Interviewer: The target is a cupin domain-containing protein: MTIVVEFPPGDPGTPPHRHPGPAFGYVLEGEMVFELEGEPPRVLRAGDVFWEPGGDVIHYQDGNHRDDVPVKYTVTMFCDPDKPMLTLVEEDELARRASRRVPA

The starting nanobody, numbered sequentially along its chain, is: EVQLQESGGGLVQAGGSLRLSCAASGRTDSTYVMGWFRQAPGKEREFVAEIYWSIPATYYADSVKGRFTISRDNAKNTVYLQMNSLKPEDTAVYYCAAAGKDEGGFRYWGQGTQVTVSS

This is the structural model for those sequences.
């Protein structure tokens, strides 16, 4: 399935979460902060793509890098359509996983 | 152990609007996300929109983004789908669904409400 995500200026995006399966993204407008567990955060711009494996990998950041323009991107998920597209990660698990994050 | 009841379907002209409602009852305290799906005759059921209880997050299929709005009323345990700028391609049975944190998917489904968009 494919969704369109739009965050207004300054929006930090979705809290840390997991996806049930692989996802492919394409940035349409603006700038996105993209961070997966085990990789440093990156800024993605219009025309950039991203991929995430899903499953156990925590997706830390997906929000708007800019405070003056919106960000808009598509996400195509390769998963069971009957599953929620994300599950939030509880604070106690985030604390246990924190050492796996890579600083910018 | 969660029951879902949809309402608000009907016949509408292209360009028109409808508002669907989904009332949840039973053990709703374990539900963390609710969504709308639709199924046209001869097609597989497809995702339309979902809304999360604990964060201000909503998501939409690309085919409905900008036309449909999902919302909730926590006091009534009710989720809504406001459908604007309806097209004949939106004709389907619309299902409300819910998932619990420990259940691995949308496990609770309503019986569906028919939406028919005429040209």
């Amino acid at each position: 399935m494919t969704i369109v995500v739009e965050f207004p200026p300054g929006d930090p995006g979705t809290p840390p979460h997991r996806h049930p399966g692989p996802a492919f993204g394409y940035v349409l407008e603006g700038e996105m902060v993209f961070e997966l567990e085990g990789e440093p955060p990156r800024v993605l711009r219009a025309g950039d793509v991203f991929w995430e494996p899903g499953g156990d990998v925590i997706h830390y950041q997906d929000g708007n890098h800019r405070d003056d323009v919106p960000v808009k991107y598509t996400v195509t998920m390769f998963c069971d359509p009957d599953k929620p597209m994300l599950t939030l990660v509880e604070e106690d698990e985030l604390a246990r996983r924190a050492s796996r994050r890579v600083p910018a | 152990e969660v029951q879902l009841q949809e309402s608000g379907g009907g016949l509408v002209q292209a360009g028109g609007s409808l508002r669907l409602s989904c009332a949840a009852s039973g053990r709703t305290d374990s539900t963390y996300v609710m969504g709308w799906f639709r199924q046209a005759p001869g097609k597989e059921r497809e995702f339309v929109a979902e809304i999360y209880w604990s964060i201000p997050a909503t998501y939409y299929a690309d085919s409905v983004k900008g036309r449909f709005t999902i919302s909730r009323d926590n006091a009534k345990n009710t989720v809504y789908l406001q459908m604007n700028s309806l097209k004949p391609e939106d004709t389907a049975v619309y299902y409300c669904a819910a998932a619990g944190k420990d259940e691995g998917g949308f496990r609770y489904w309503g019986q569906g409400t028919q939406v028919t968009v005429s040209s």

Designer: All structures and binding outcomes here are computed predictions, and none has been measured.

Interviewer: Can the binder change p.Tyr52Trp be regarded as beneficial for engaging the target?

Designer: No, it is predicted to be highly detrimental. In CDR2, Tyr52 rests against target Leu86 and hydrogen-bonds to its backbone. With tryptophan, no reliable binding arrangement emerges, perhaps because the larger ring does not fit. Tyrosine stays.

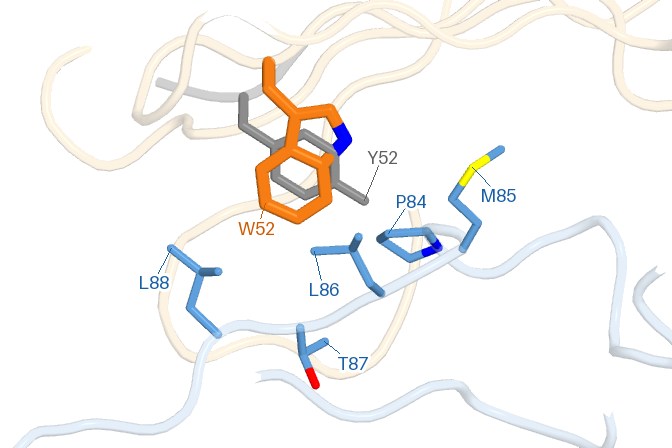
The p.Tyr52Trp site, with the old side chain gray, the new one orange and target Pro84 through Leu88 blue. The close-ups each come from a single predicted structure, whose polar contacts are dashed; the discussion ignores those that don't recur across predictions.

Interviewer: Is the p.Gly104Asp variant a stronger binder than the running best, or a weaker one?

Designer: A stronger one, by prediction. This CDR3 glycine only grazes target Lys83, whereas aspartate supplies a negative charge and forms a salt bridge with it. That pairing probably explains the gain, and the change is kept.

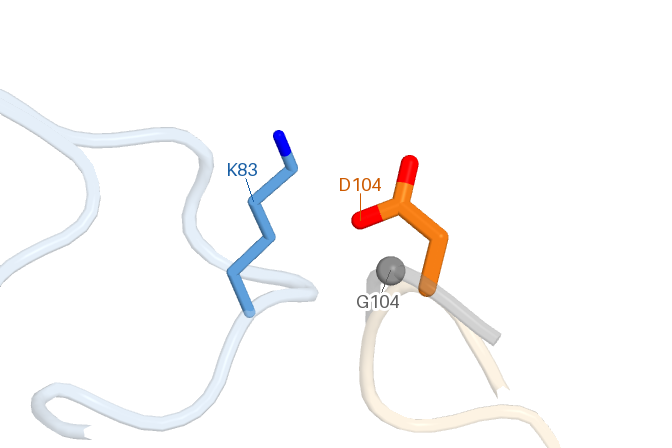
The p.Gly104Asp site with target Lys83.

Interviewer: Would combining p.Tyr32Trp, p.Ser54Gly, p.Tyr59Arg and p.Asp104Arg hurt binding?

Designer: Yes, it's predicted to hurt. Binder position 104 gives up its salt bridge and puts a positive charge near target Arg18. Binder Arg59 loses the tyrosine's hydrogen bond to target Thr14 and bonds to the backbone of Pro81 and Lys83 instead. In CDR1, position 32 moves from target Pro84 and Thr87 to Leu86 and Leu88, while binder Gly54 has no lasting contact. The whole binder shifts, and its Arg45 loses a salt bridge with target Asp82. No single change can be blamed, and none is kept.

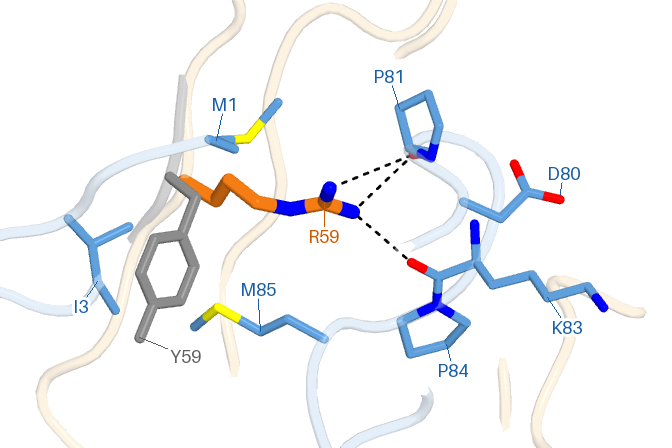
The p.Tyr59Arg site, with the old binder overlaid on the new pose, showing target Met1, Ile3, Pro81, Lys83 and Met85.

Interviewer: Does p.Tyr32Phe make a better or a worse binder?

Designer: Neither; predicted binding stays comparable. Both rings lie against target Pro84 and Thr87, so the hydroxyl seems dispensable. The running best keeps Tyr32.

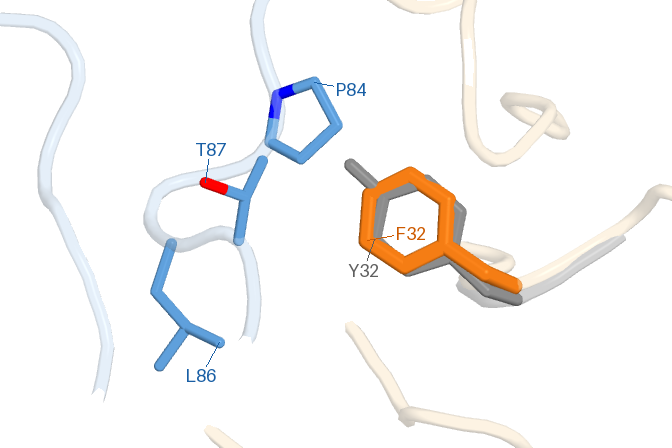
The p.Tyr32Phe site with target Pro84, Leu86 and Thr87.

Interviewer: Can p.Val33Trp, p.Tyr52Gln, p.Ile55Phe and p.Tyr59Ile together be considered beneficial?

Designer: No, they are expected to be very detrimental. In the running best, Val33 meets target Pro84, Ile55 meets target Pro15 and Leu88, and both tyrosines touch target Leu86. The variant cannot be placed reliably. Enlarging two side chains while removing two rings may spoil the fit, and the set is dropped.

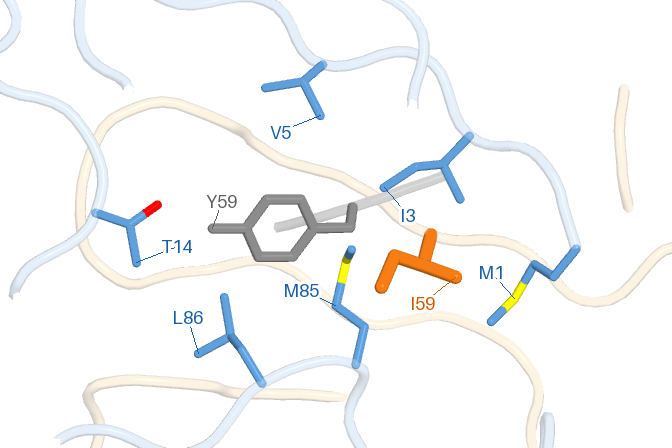
The p.Tyr59Ile site with target Ile3, Val5, Thr14, Met85 and Leu86.

Interviewer: Which describes p.Phe106Tyr, stronger or weaker?

Designer: Neither; it is modelled to bind equivalently. Either CDR3 ring sits against target Asp82, Lys83 and Pro84, and the backbone-to-backbone hydrogen bond with Asp82 persists. Binder Trp109 gains contact with that aspartate, without evident benefit. Phe106 stays.

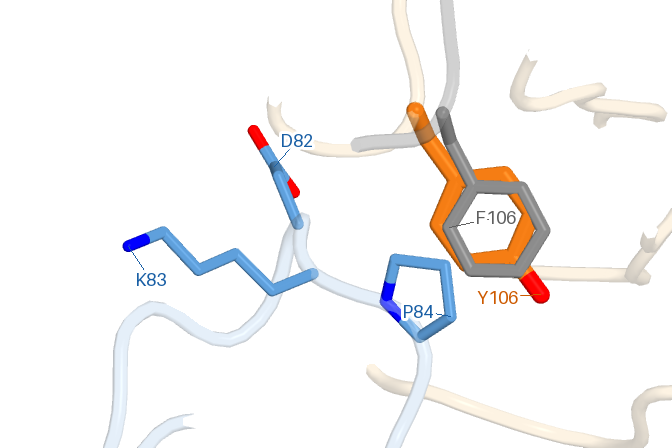
The p.Phe106Tyr site with target Asp82, Lys83 and Pro84.

Interviewer: Would p.Tyr52Val, p.Tyr59Trp, p.Asp104Ser and p.Phe106Tyr hurt how the binder sticks?

Designer: Yes, they're predicted to hurt badly, leaving no dependable pose. Binder Tyr106 is tolerated alone, so suspicion falls on the rest: losing a ring against target Leu86, adding bulk beside Met85, and removing the charge that pairs with Lys83. None carries forward.

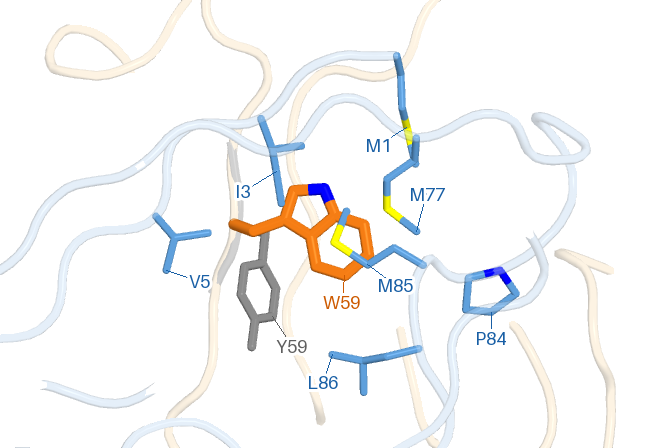
The p.Tyr59Trp site, with the variant overlaid on the earlier pose, showing target Ile3, Val5, Met85 and Leu86.

Interviewer: Do p.Tyr32Phe, p.Ser54Lys, p.Tyr59Phe and p.Asp104Ser make it better or worse?

Designer: Worse, in the prediction. Binder Phe59 still touches target Ile3, Met85 and Leu86 but cannot hydrogen-bond to Thr14, and binder Ser104 cannot form the salt bridge. The binder's ring at 32 slides from target Pro84 toward Leu86 and Leu88, and its Lys54 finds no stable partner. The lost polar contacts may be responsible, and the set is discarded.

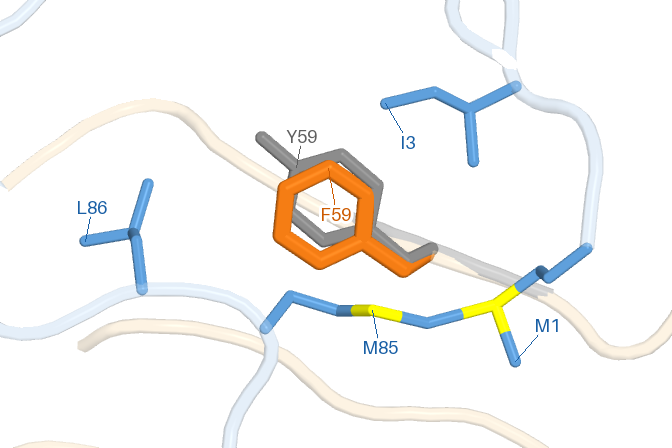
The p.Tyr59Phe site, with the old binder overlaid on the new pose, showing target Met1, Ile3, Met85 and Leu86.

Interviewer: Can p.Ala57His be regarded as beneficial?

Designer: Yes, the predicted benefit is large. This CDR2 alanine makes no consistent contact, whereas histidine reaches target Phe7, Asp11 and Gly13 and hydrogen-bonds to Asp11. A polar ring seems well suited to a patch that is both aromatic and acidic. Although binder Tyr59 loses contact with target Ile3 and Val5, this becomes the running best.

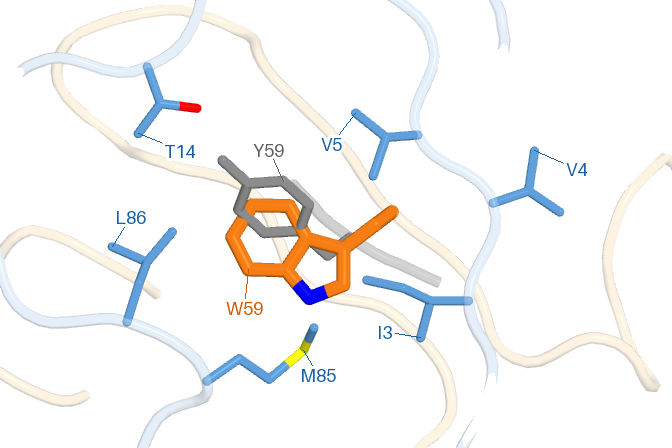
The p.Tyr59Trp site is drawn with target Ile3, Val4, Val5, Thr14, Met85 and Leu86.

Interviewer: The trial that precedes that histidine change combines p.Tyr52Ile, p.Ser54Ala, p.Tyr59Trp and p.Phe106Arg. Is it stronger or weaker than the running best that still has Ala57?

Designer: Much weaker, by prediction, with no trustworthy placement. It replaces the binder rings that cover target Asp82 through Leu86, plausibly disrupting their fit, though the individual effects cannot be separated. Those changes are dropped, so His57 joins only Asp104 in the running best.

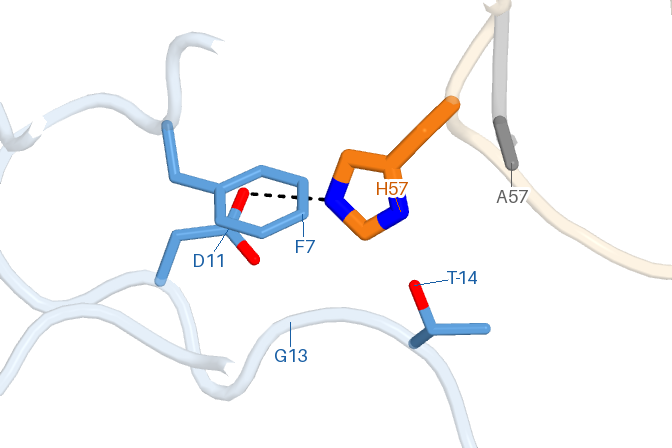
The p.Ala57His site with target Phe7, Asp11, Gly13 and Thr14.

Interviewer: Would p.Ser54Glu hurt binding?

Designer: No, it is expected to have no real effect. Either CDR2 side chain only brushes target Leu88, which offers the new charge no partner. Serine is retained.

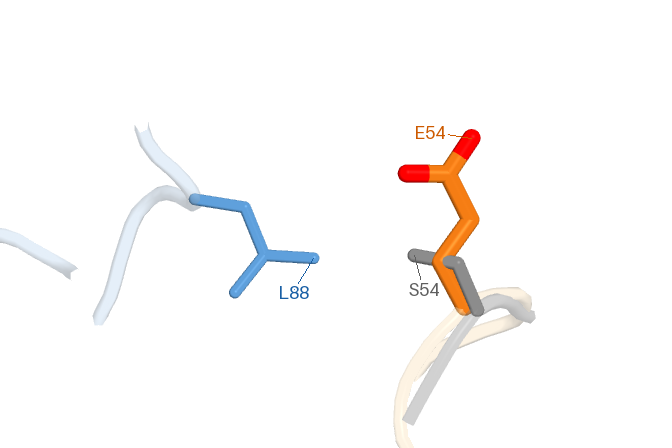
The p.Ser54Glu site with target Leu88.

Interviewer: Does p.Glu50Tyr give a better or a worse binder?

Designer: A worse one, as modelled. In CDR2, Glu50 lies against target Met85 and hydrogen-bonds to its backbone. With tyrosine, the binder docks differently, the ring meeting target Ala95 and Ala98 and bonding to Arg101. The original site may lack room for it, so glutamate stays.

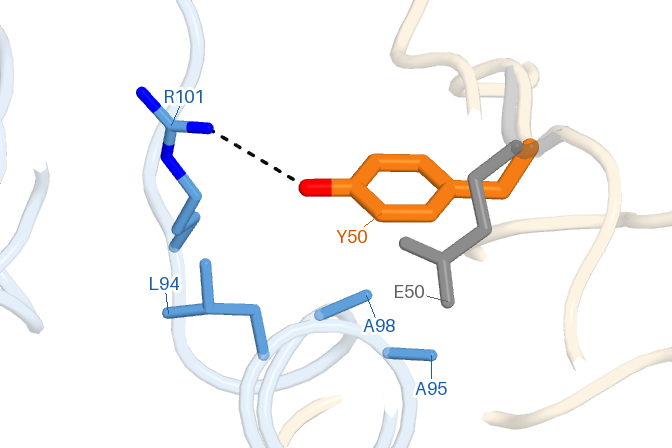
The p.Glu50Tyr site, with the old binder overlaid on the new pose, showing target Leu94, Ala95, Ala98 and Arg101.

Interviewer: Can p.Tyr59Phe alone be considered beneficial?

Designer: No, it is predicted to be strongly detrimental and is not kept. The ring still meets target Met85 and Leu86, but the hydrogen bond to Thr14 goes, as does the backbone bond between binder Tyr60 and target Val4. In this design, the hydroxyl may help hold that stretch of the binder in place.

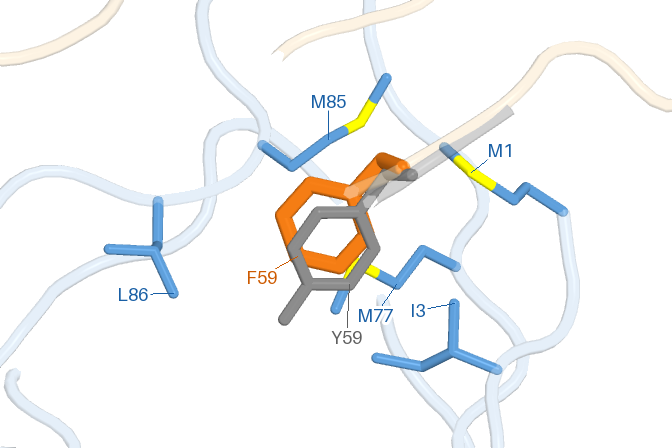
The p.Tyr59Phe site with target Met1, Ile3, Met77, Met85 and Leu86, the old binder overlaid on the new pose.

Interviewer: Is a variant with p.Tyr32Asp, p.Tyr52Phe, p.Ala99Val and p.Lys101Arg stronger or weaker?

Designer: Neither; computed binding is about equal. Binder Phe52 loses the hydrogen bonds to the target's Met85 and Leu86 backbone but lies against Leu86 and Leu88. Binder Val99 preserves contact with target Pro84, and binder positions 32 and 101 are marginal before and after. Ring shape may matter more than the hydroxyl at 52, though the other changes could be compensating. The running best stands.

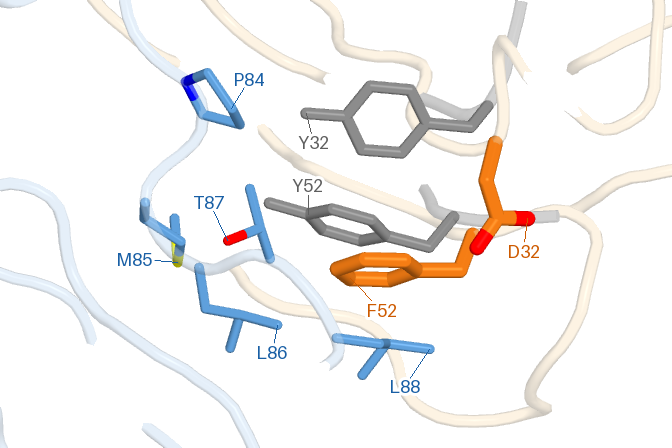
The p.Tyr52Phe and p.Tyr32Asp sites with target Pro84 through Leu88.

Interviewer: Would p.Glu50Asp, p.Ser54Glu, p.Tyr59Phe and p.Gly105Arg together hurt?

Designer: No, they're predicted to help, actually, and all are kept. Where glycine hardly reaches the target, Arg105 in CDR3 forms a salt bridge with target Asp80 and leans on Lys83 despite their like charges. Binder Asp104 loses its own salt bridge, the shorter Asp50 only skims target Met85, and binder Glu54 remains peripheral. Binder Phe59 again lacks the bond to target Thr14, which binder Ile55 now touches. The new salt bridge may contribute, but no trial isolates it, and the contacts don't settle why Phe59 is tolerated here.

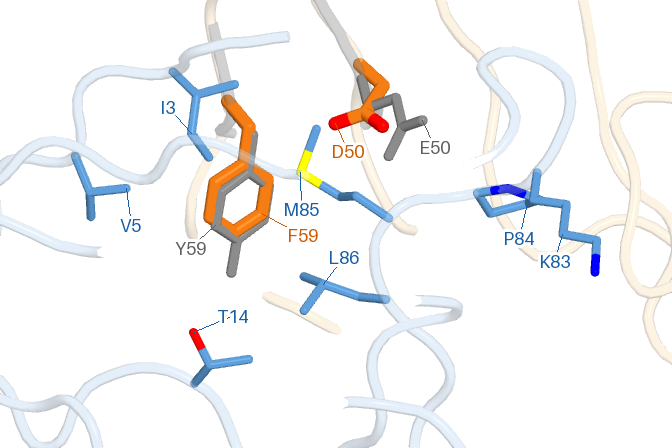
The p.Tyr59Phe and p.Glu50Asp sites with target Thr14, Lys83, Pro84, Met85 and Leu86.

Interviewer: Does p.Thr31Ile make the binder better or worse?

Designer: Neither; it stays comparable in the prediction. Neither CDR1 side chain holds a contact with the target, so the added hydrophobic surface apparently goes unused. Threonine stays.

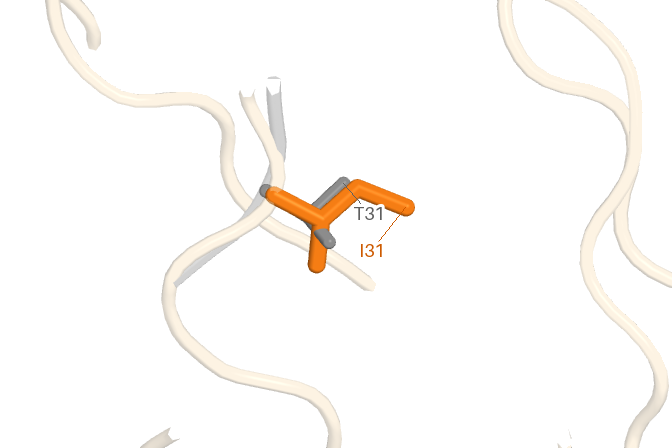
The p.Thr31Ile site, with no target residue near enough to draw.

Interviewer: Can p.His57Leu be regarded as beneficial?

Designer: No, the predicted loss is large. Leucine cannot hydrogen-bond to target Asp11, and it leaves that residue, Phe7 and Gly13 for Thr14 and Pro15. Binder Tyr52 also loses its hold on target Met85. With alanine and leucine both trailing histidine, this site seems to need more than a nonpolar side chain. Histidine stays.

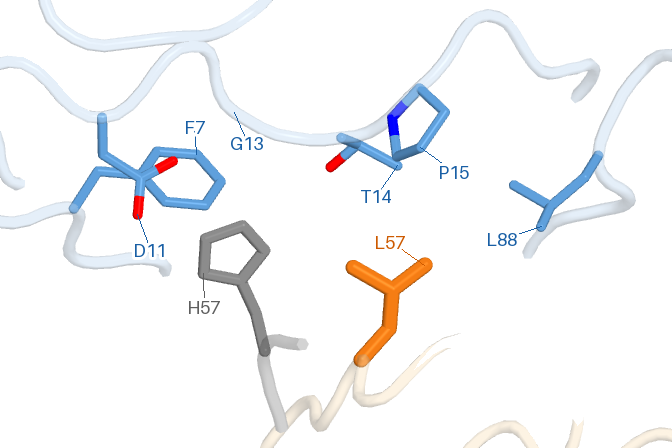
The p.His57Leu site with target Phe7, Asp11, Gly13, Thr14 and Pro15.

Interviewer: Is p.Gly100Leu stronger or weaker than the running best?

Designer: Neither; it is expected to bind equivalently. This CDR3 position makes no sustained contact either way. Binder Tyr32 trades contact with target Pro84 for hydrogen bonds to the Leu86 and Leu88 backbone, with no apparent net gain. Glycine stays.

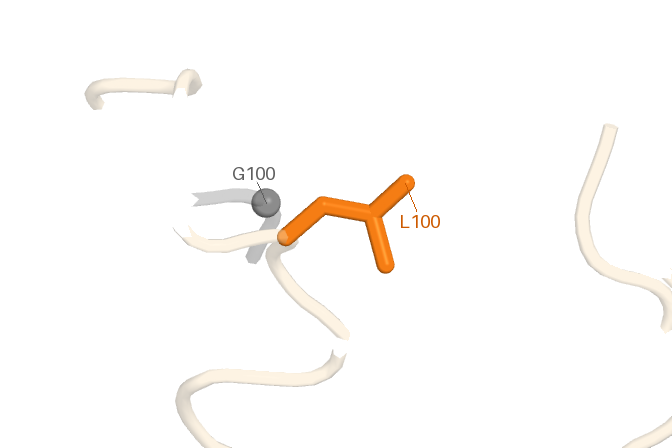
The p.Gly100Leu site, with no target residue near enough to draw.

Interviewer: Which design is best overall?

Designer: The one carrying p.Glu50Asp, p.Ser54Glu, p.Ala57His, p.Tyr59Phe, p.Gly104Asp and p.Gly105Arg. It has a confidently modelled interface and is predicted to bind far better than the start.

Its sequence is: EVQLQESGGGLVQAGGSLRLSCAASGRTDSTYVMGWFRQAPGKEREFVADIYWEIPHTFYADSVKGRFTISRDNAKNTVYLQMNSLKPEDTAVYYCAAAGKDEDRFRYWGQGTQVTVSS

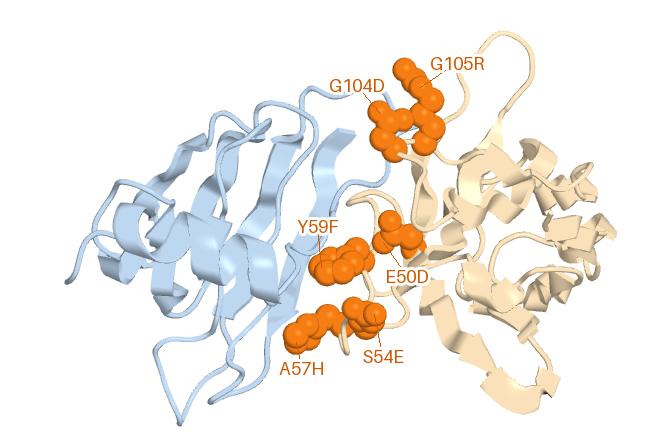
The final complex, with the target pale blue, the binder pale orange and side chains that differ from the start as orange spheres.

Interviewer: What does this target want from a binder?

Designer: The predictions favor covering the target's Asp80 to Leu88 loop with single aromatic rings at binder positions 52, 59 and 106, supported by hydrophobic Val33 and Ile55. Tyrosine or phenylalanine serves at 106, whereas dropping the hydroxyl at 59 is costly alone and tolerated in one combination. They also favor histidine at 57, facing target Phe7 and Asp11.

Complementary charges suit the loop: binder Arg45 with target Asp82, plus either binder Asp104 with target Lys83 or binder Arg105 with target Asp80. The framework's Phe47, Tyr60, Asp62 and Lys65 hold the target's first strand through packing and backbone hydrogen bonds.

The predictions argue against tryptophan at binder position 52, tyrosine at 50, leucine at 57, and reshaping several interface rings at once. Single changes at the peripheral positions 31, 54 and 100 bring no evident gain.